Biochemist: The target is a four helix bundle protein from Acidobacteriaceae, with this sequence: MTRASFRESIAWQRAMELSQVVYQLTRSFPKEELFGLSSQLRRSAVSVASNIAGGQGRITTGEFLQFLGIARGSALEVETQLEVALREGYGPPDMILRAEALAEEVVRILNASIATTRERRKRQRSASAT

The starting binder is a nanobody: QVQLQESGGGLVQPGGSLRLSCAASGRTDNIFSMSWFRQAPGKEREFVAVALVRRGGTFYADSVQGRFTVSRDDAKNTVYLQMNSLKPEDTAVYYCAILRYEEYRGPQQYWGQGTQVTVSS

How does it sit?

Structural biologist: The structures and binding outcomes here are computed predictions, not measurements. Numbering runs sequentially along each chain, without an antibody scheme.

The nanobody lies against the target's helices. Its Phe32, Val50 and Leu99 gather around target Leu97, while its Phe37, Phe47 and Phe59 meet target Asp94, Pro93 and Leu86. Binder Arg54 and Arg55 pair with glutamates, and binder Tyr101 rests on target Ala101.

Biochemist: What does Leu52Gly + Arg55Ser + Phe59Tyr + Glu103Gln do?

Structural biologist: It is predicted to weaken binding greatly. In CDR2, Arg55's salt bridges to target Glu83 and Glu100 give way to a serine hydrogen bond with the target's Glu88 backbone. The nanobody sits differently, with Tyr59 now against target Ser28, Gly91 and Pro92. Lost charge pairing may contribute, but no mutation is isolated.

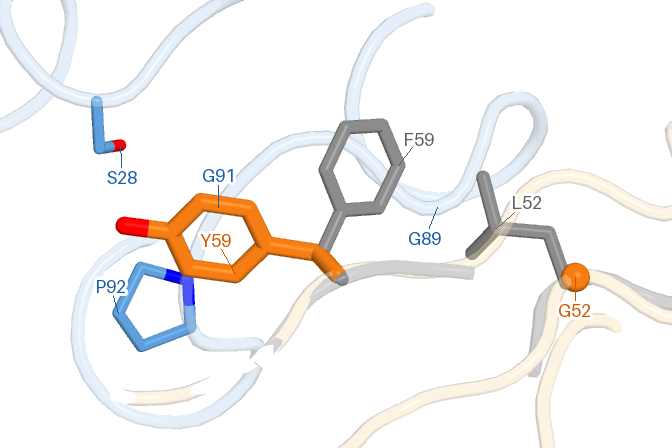
Phe59Tyr and Leu52Gly near target Ser28, Gly89, Gly91 and Pro92, with the old binder laid onto the new pose, old side chains gray, new ones orange and target residues blue. These views use one predicted model apiece and draw its polar contacts as dashes; some don't hold up in repeat predictions, and the text doesn't count them.

Biochemist: And Gln109Asp, in CDR3?

Structural biologist: That is expected to hurt. The glutamine has no lasting partner, whereas the aspartate forms a salt bridge with target Arg98, so the contacts don't explain the loss.

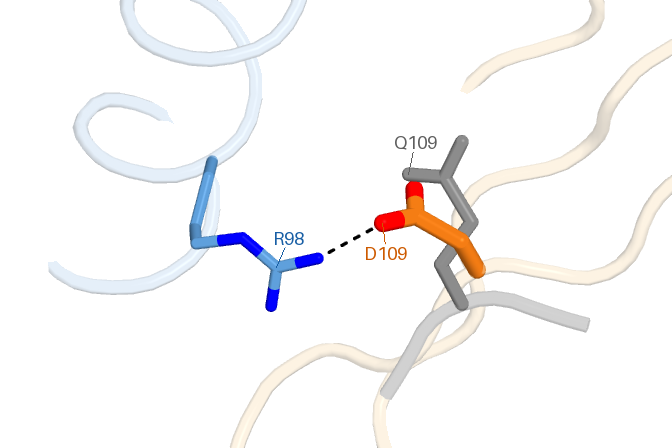
Gln109Asp beside target Arg98.

Biochemist: How about Arg55Tyr + Phe59Tyr + Leu99Ala + Arg105Ala?

Structural biologist: Predicted binding is far weaker, and the nanobody cannot be placed reliably. The design removes Arg55's charge and shortens the leucine covering target Leu97 and Ala101. Either could matter.

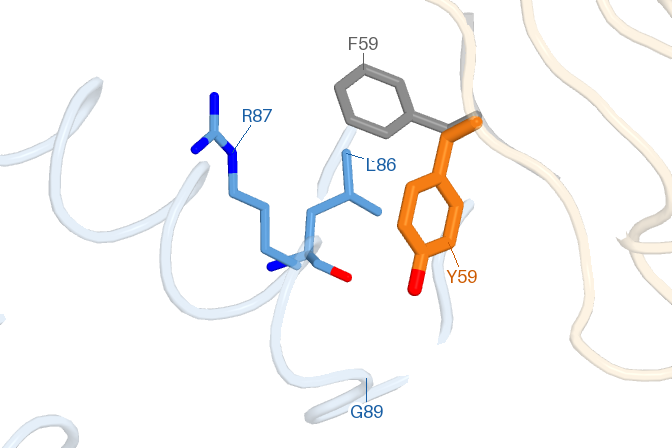
Phe59Tyr laid onto the earlier pose, near target Leu86, Arg87 and Gly89.

Biochemist: What about Leu99Ile alone?

Structural biologist: It is predicted to weaken binding. This CDR3 leucine reaches target Leu97 and Ala101, while isoleucine keeps only Leu97. The two are similarly hydrophobic, which suggests that shape matters in this pose.

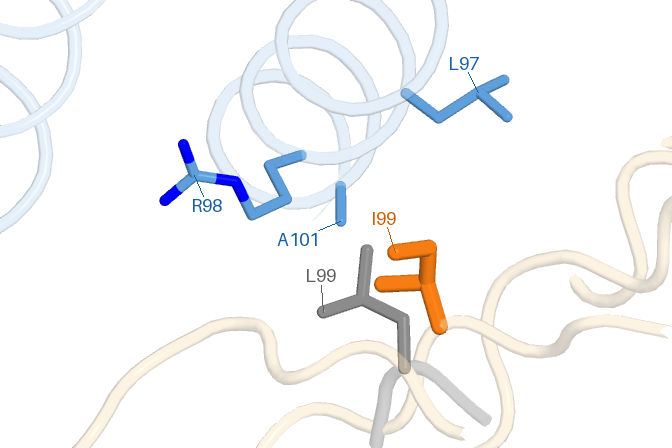
Leu99Ile with target Leu97, Arg98 and Ala101.

Biochemist: And Leu52Ser + Arg55Leu + Arg105Glu + Gln109Asp?

Structural biologist: Together they are expected to hurt. Ser52 lies against target Leu97 and Asp109 pairs with target Arg98, but Leu55 merely rests on target Glu100, without arginine's salt bridges. Binder Phe32 also loses target Glu104, and binder Leu99 loses target Ala101. Gln109Asp is unfavorable alone, so position 55 need not be the cause.

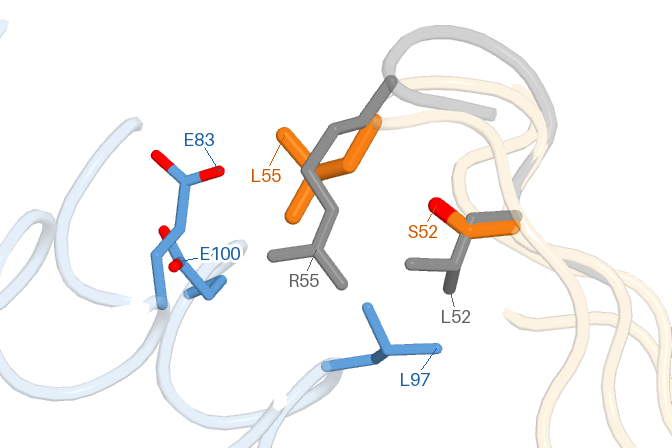
Arg55Leu and Leu52Ser near target Glu83, Leu97 and Glu100, with the old binder laid onto the new pose.

Biochemist: What happens with Tyr101Gly + Gly106Asn, both in CDR3?

Structural biologist: They are expected to hurt badly, and no dependable pose emerges. Tyr101 ordinarily covers target Ala101 and Glu105, hydrogen bonding to the target's Ala101 backbone and Glu104. Glycine has no side chain to do that, though replacing flexible Gly106 could also disturb the loop.

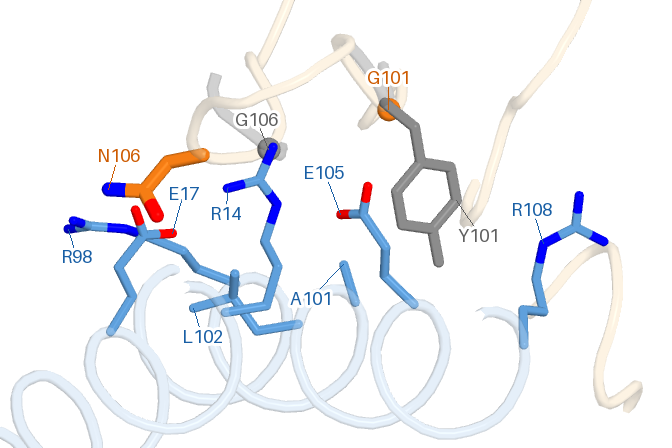
Tyr101Gly and Gly106Asn amid target Arg14, Ala101, Glu105 and their neighbors.

Biochemist: And Arg54Ser + Arg55Gly + Tyr104Asp + Arg105Pro?

Structural biologist: This is predicted to weaken binding sharply, leaving the placement uncertain. Gone are the CDR2 arginines that pair with target Glu83, Glu100 and Glu104, and the ring against target Ile10. Leaving that acidic patch unpartnered is one plausible cause.

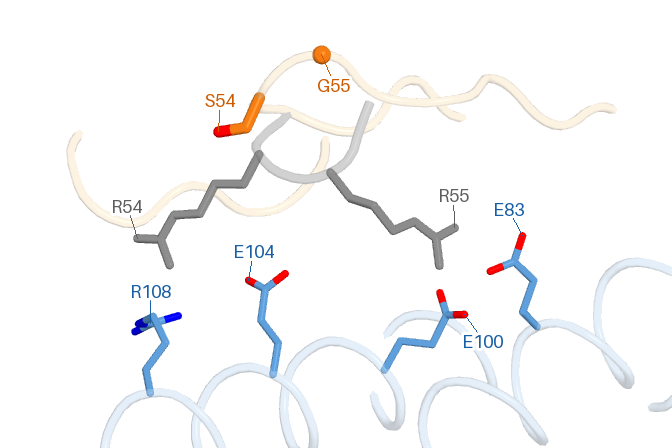
Arg54Ser and Arg55Gly laid onto the earlier pose, beside target Glu83, Glu100, Glu104 and Arg108.

Biochemist: How does Arg54Lys + Phe59Ile + Tyr101Met + Glu102Asp fare?

Structural biologist: It is expected to hurt. Lys54 keeps the charge but loses the salt bridge to target Glu104. Met101 still covers target Ala101 and Glu105, without tyrosine's hydrogen bonds, and Ile59 retains target Leu86. Similar charge or bulk may be no substitute for well-placed polar groups.

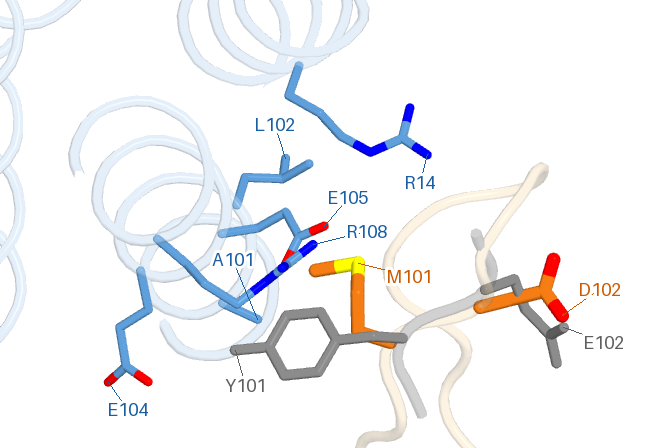
Tyr101Met and Glu102Asp near target Arg14, Ala101, Glu104 and Glu105.

Biochemist: What about Leu99Val + Tyr104Asp?

Structural biologist: That is expected to help, and it replaces the starting design as the current lead. Val99 contacts target Leu97 and Arg98 instead of Leu97 and Ala101, while Asp104 gives up tyrosine's contacts with target Ile10 and Arg14. The nanobody shifts: framework Phe37 gains target Pro93 and Leu97, and framework Phe47 gains target Leu86. That packing may outweigh losses that include binder Arg54's salt bridge, but neither mutation can take sole credit.

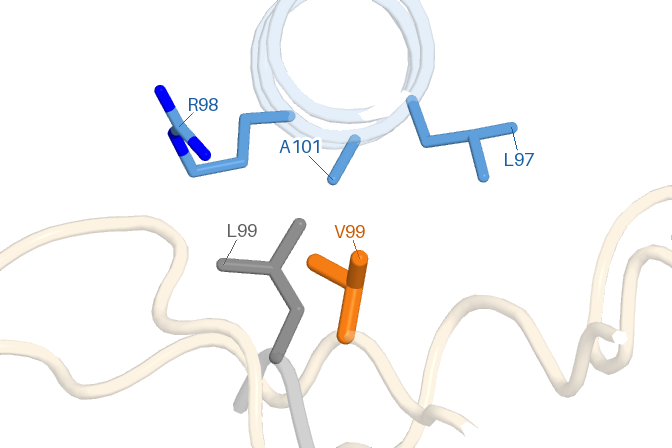
Leu99Val beside target Leu97, Arg98 and Ala101.

Biochemist: And Thr58Tyr + Pro107Ala on that lead?

Structural biologist: Binding is predicted to weaken greatly. In CDR2, Thr58 grazes target Arg87, while tyrosine finds no stable partner. In CDR3, Ala107 keeps proline's contact with target Arg98. Binder Tyr101 trades target Leu102 for a hydrogen bond to target Arg14. These small changes hardly explain the drop, although proline's rigidity may support the loop.

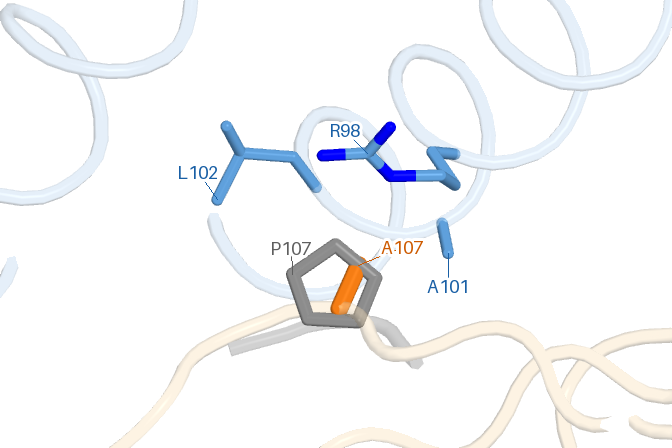
Pro107Ala with target Arg98, Ala101 and Leu102.

Biochemist: What does Leu52Arg do in CDR2?

Structural biologist: It is predicted to strengthen binding and joins the current lead. Leucine only leans on target Glu100, whereas arginine forms salt bridges with target Glu83 and Glu100. A long, positive side chain apparently suits this acidic patch, even though binder Glu103 now sits near the like-charged target Glu105.

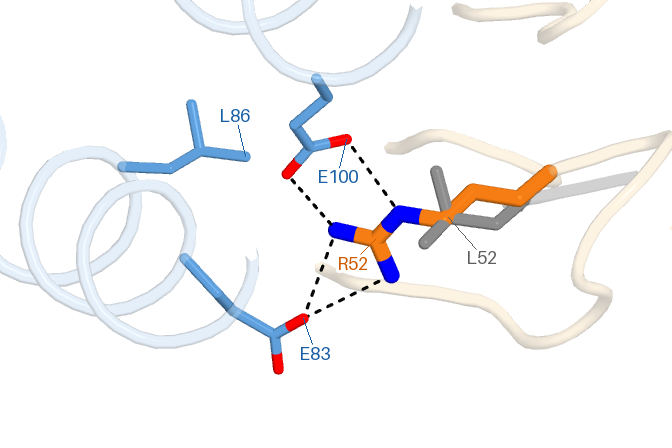
Leu52Arg with target Glu83, Leu86 and Glu100.

Biochemist: And Ser35Phe, in CDR1?

Structural biologist: It is expected to hurt considerably. Serine just brushes target Leu97. Phenylalanine presses against target Asp94 and Leu97, but binder Phe37 loses its own contact with that leucine. The new ring probably crowds an occupied space.

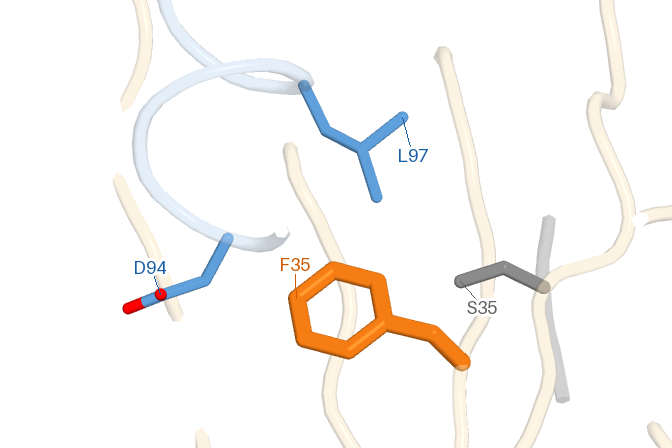
Ser35Phe beside target Asp94 and Leu97.

Biochemist: How about Ser33Ala + Val99Leu + Asp104Tyr + Gln109Trp?

Structural biologist: This design is expected to help and becomes the current lead. Gln109 by now lies against target Asp94 and Arg98; tryptophan covers target Asp94 and Leu97 and hydrogen bonds to that aspartate's backbone. Restored Leu99 regains target Ala101, as does binder Tyr101, although binder Phe37 loses target Pro93 and Leu97. Tyr104 only skims target Arg14, and position 33 has no lasting contact either way. CDR3 packing is a likely contributor, but the effects cannot be separated.

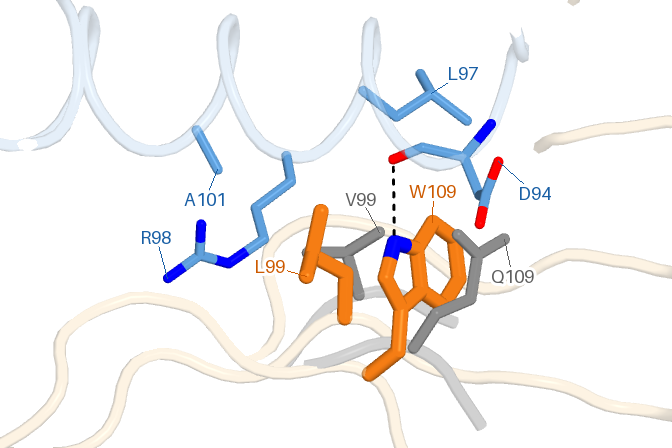
Val99Leu and Gln109Trp with target Asp94, Leu97, Arg98 and Ala101.

Biochemist: And Arg54Pro + Phe59Leu + Tyr101Ile + Gly106Asn?

Structural biologist: Much weaker binding is predicted. Ile101 scarcely reaches the helix, losing tyrosine's hydrogen bonds to target Ala101, Glu104 and Arg108, and Pro54 loses target Glu104. Leu59 keeps target Leu86 and Arg87, and Asn106 gains a hydrogen bond to target Glu17. Suspicion again falls on losing the tyrosine, though it never changes alone.

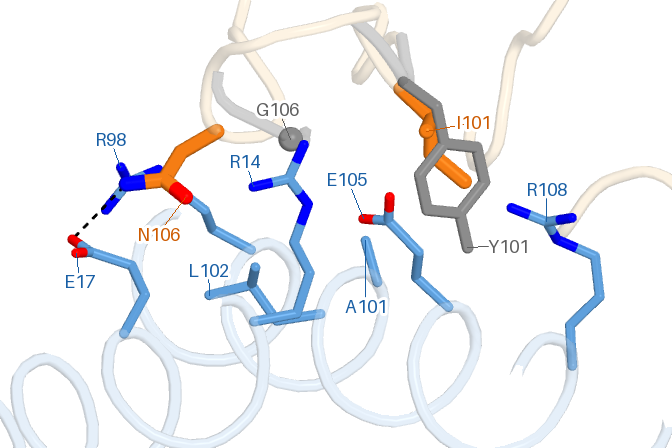
Tyr101Ile and Gly106Asn near target Glu17, Ala101, Glu105 and Arg108.

Biochemist: What about Glu103Leu, in CDR3?

Structural biologist: It is expected to make little difference, so the current lead stays. Both residues hydrogen bond to target Arg14 through their own backbone, which probably makes the side chain less important.

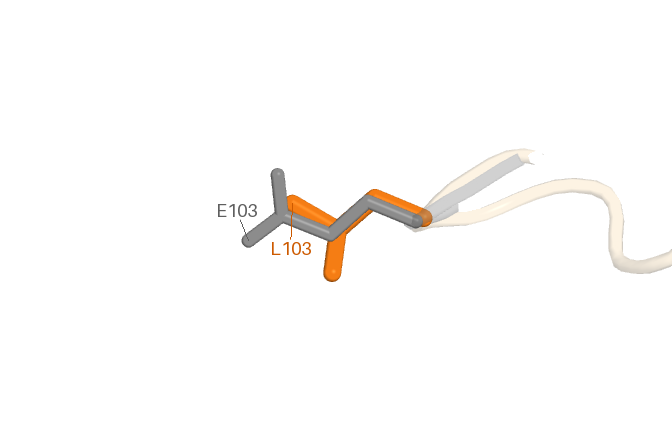
Glu103Leu, with no target residue near enough to draw.

Biochemist: Which design comes out best overall?

Structural biologist: The one carrying Ser33Ala + Leu52Arg + Gln109Trp, with positions 99 and 104 back to their starting residues. Its interface is confidently modelled, and it is predicted to bind far better than the start: QVQLQESGGGLVQPGGSLRLSCAASGRTDNIFAMSWFRQAPGKEREFVAVARVRRGGTFYADSVQGRFTVSRDDAKNTVYLQMNSLKPEDTAVYYCAILRYEEYRGPQWYWGQGTQVTVSS

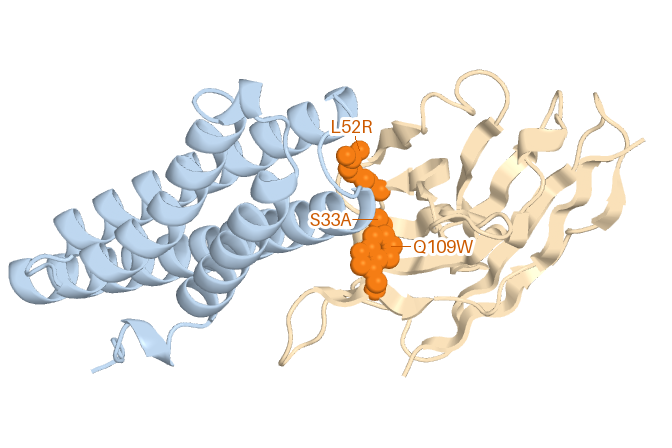
The final complex, with the target pale blue, the binder pale orange and side chains that differ from the start as orange spheres.

Biochemist: So what does this target want from a binder?

Structural biologist: The predictions favor CDR2 arginines facing its glutamates. The clearest case is binder Arg52, pairing with target Glu83 and Glu100, while binder Arg55 ends up with target Glu79.

They also favor hydrophobic cover over target Leu97 and Ala101, from binder Phe32, Val50, Leu99 and Trp109, flanked by binder Phe37, Phe47 and Phe59. At binder position 101 they favor a tyrosine that both packs and hydrogen bonds, though support for it and for Trp109 comes from combined mutations.

On the binder, they argue against a bulky ring at 35, isoleucine at 99 and aspartate at 109, and more tentatively against replacing Arg54, Arg55 or Pro107. Judge each new contact by what happens around it, since an added salt bridge or ring can still leave predicted binding weaker.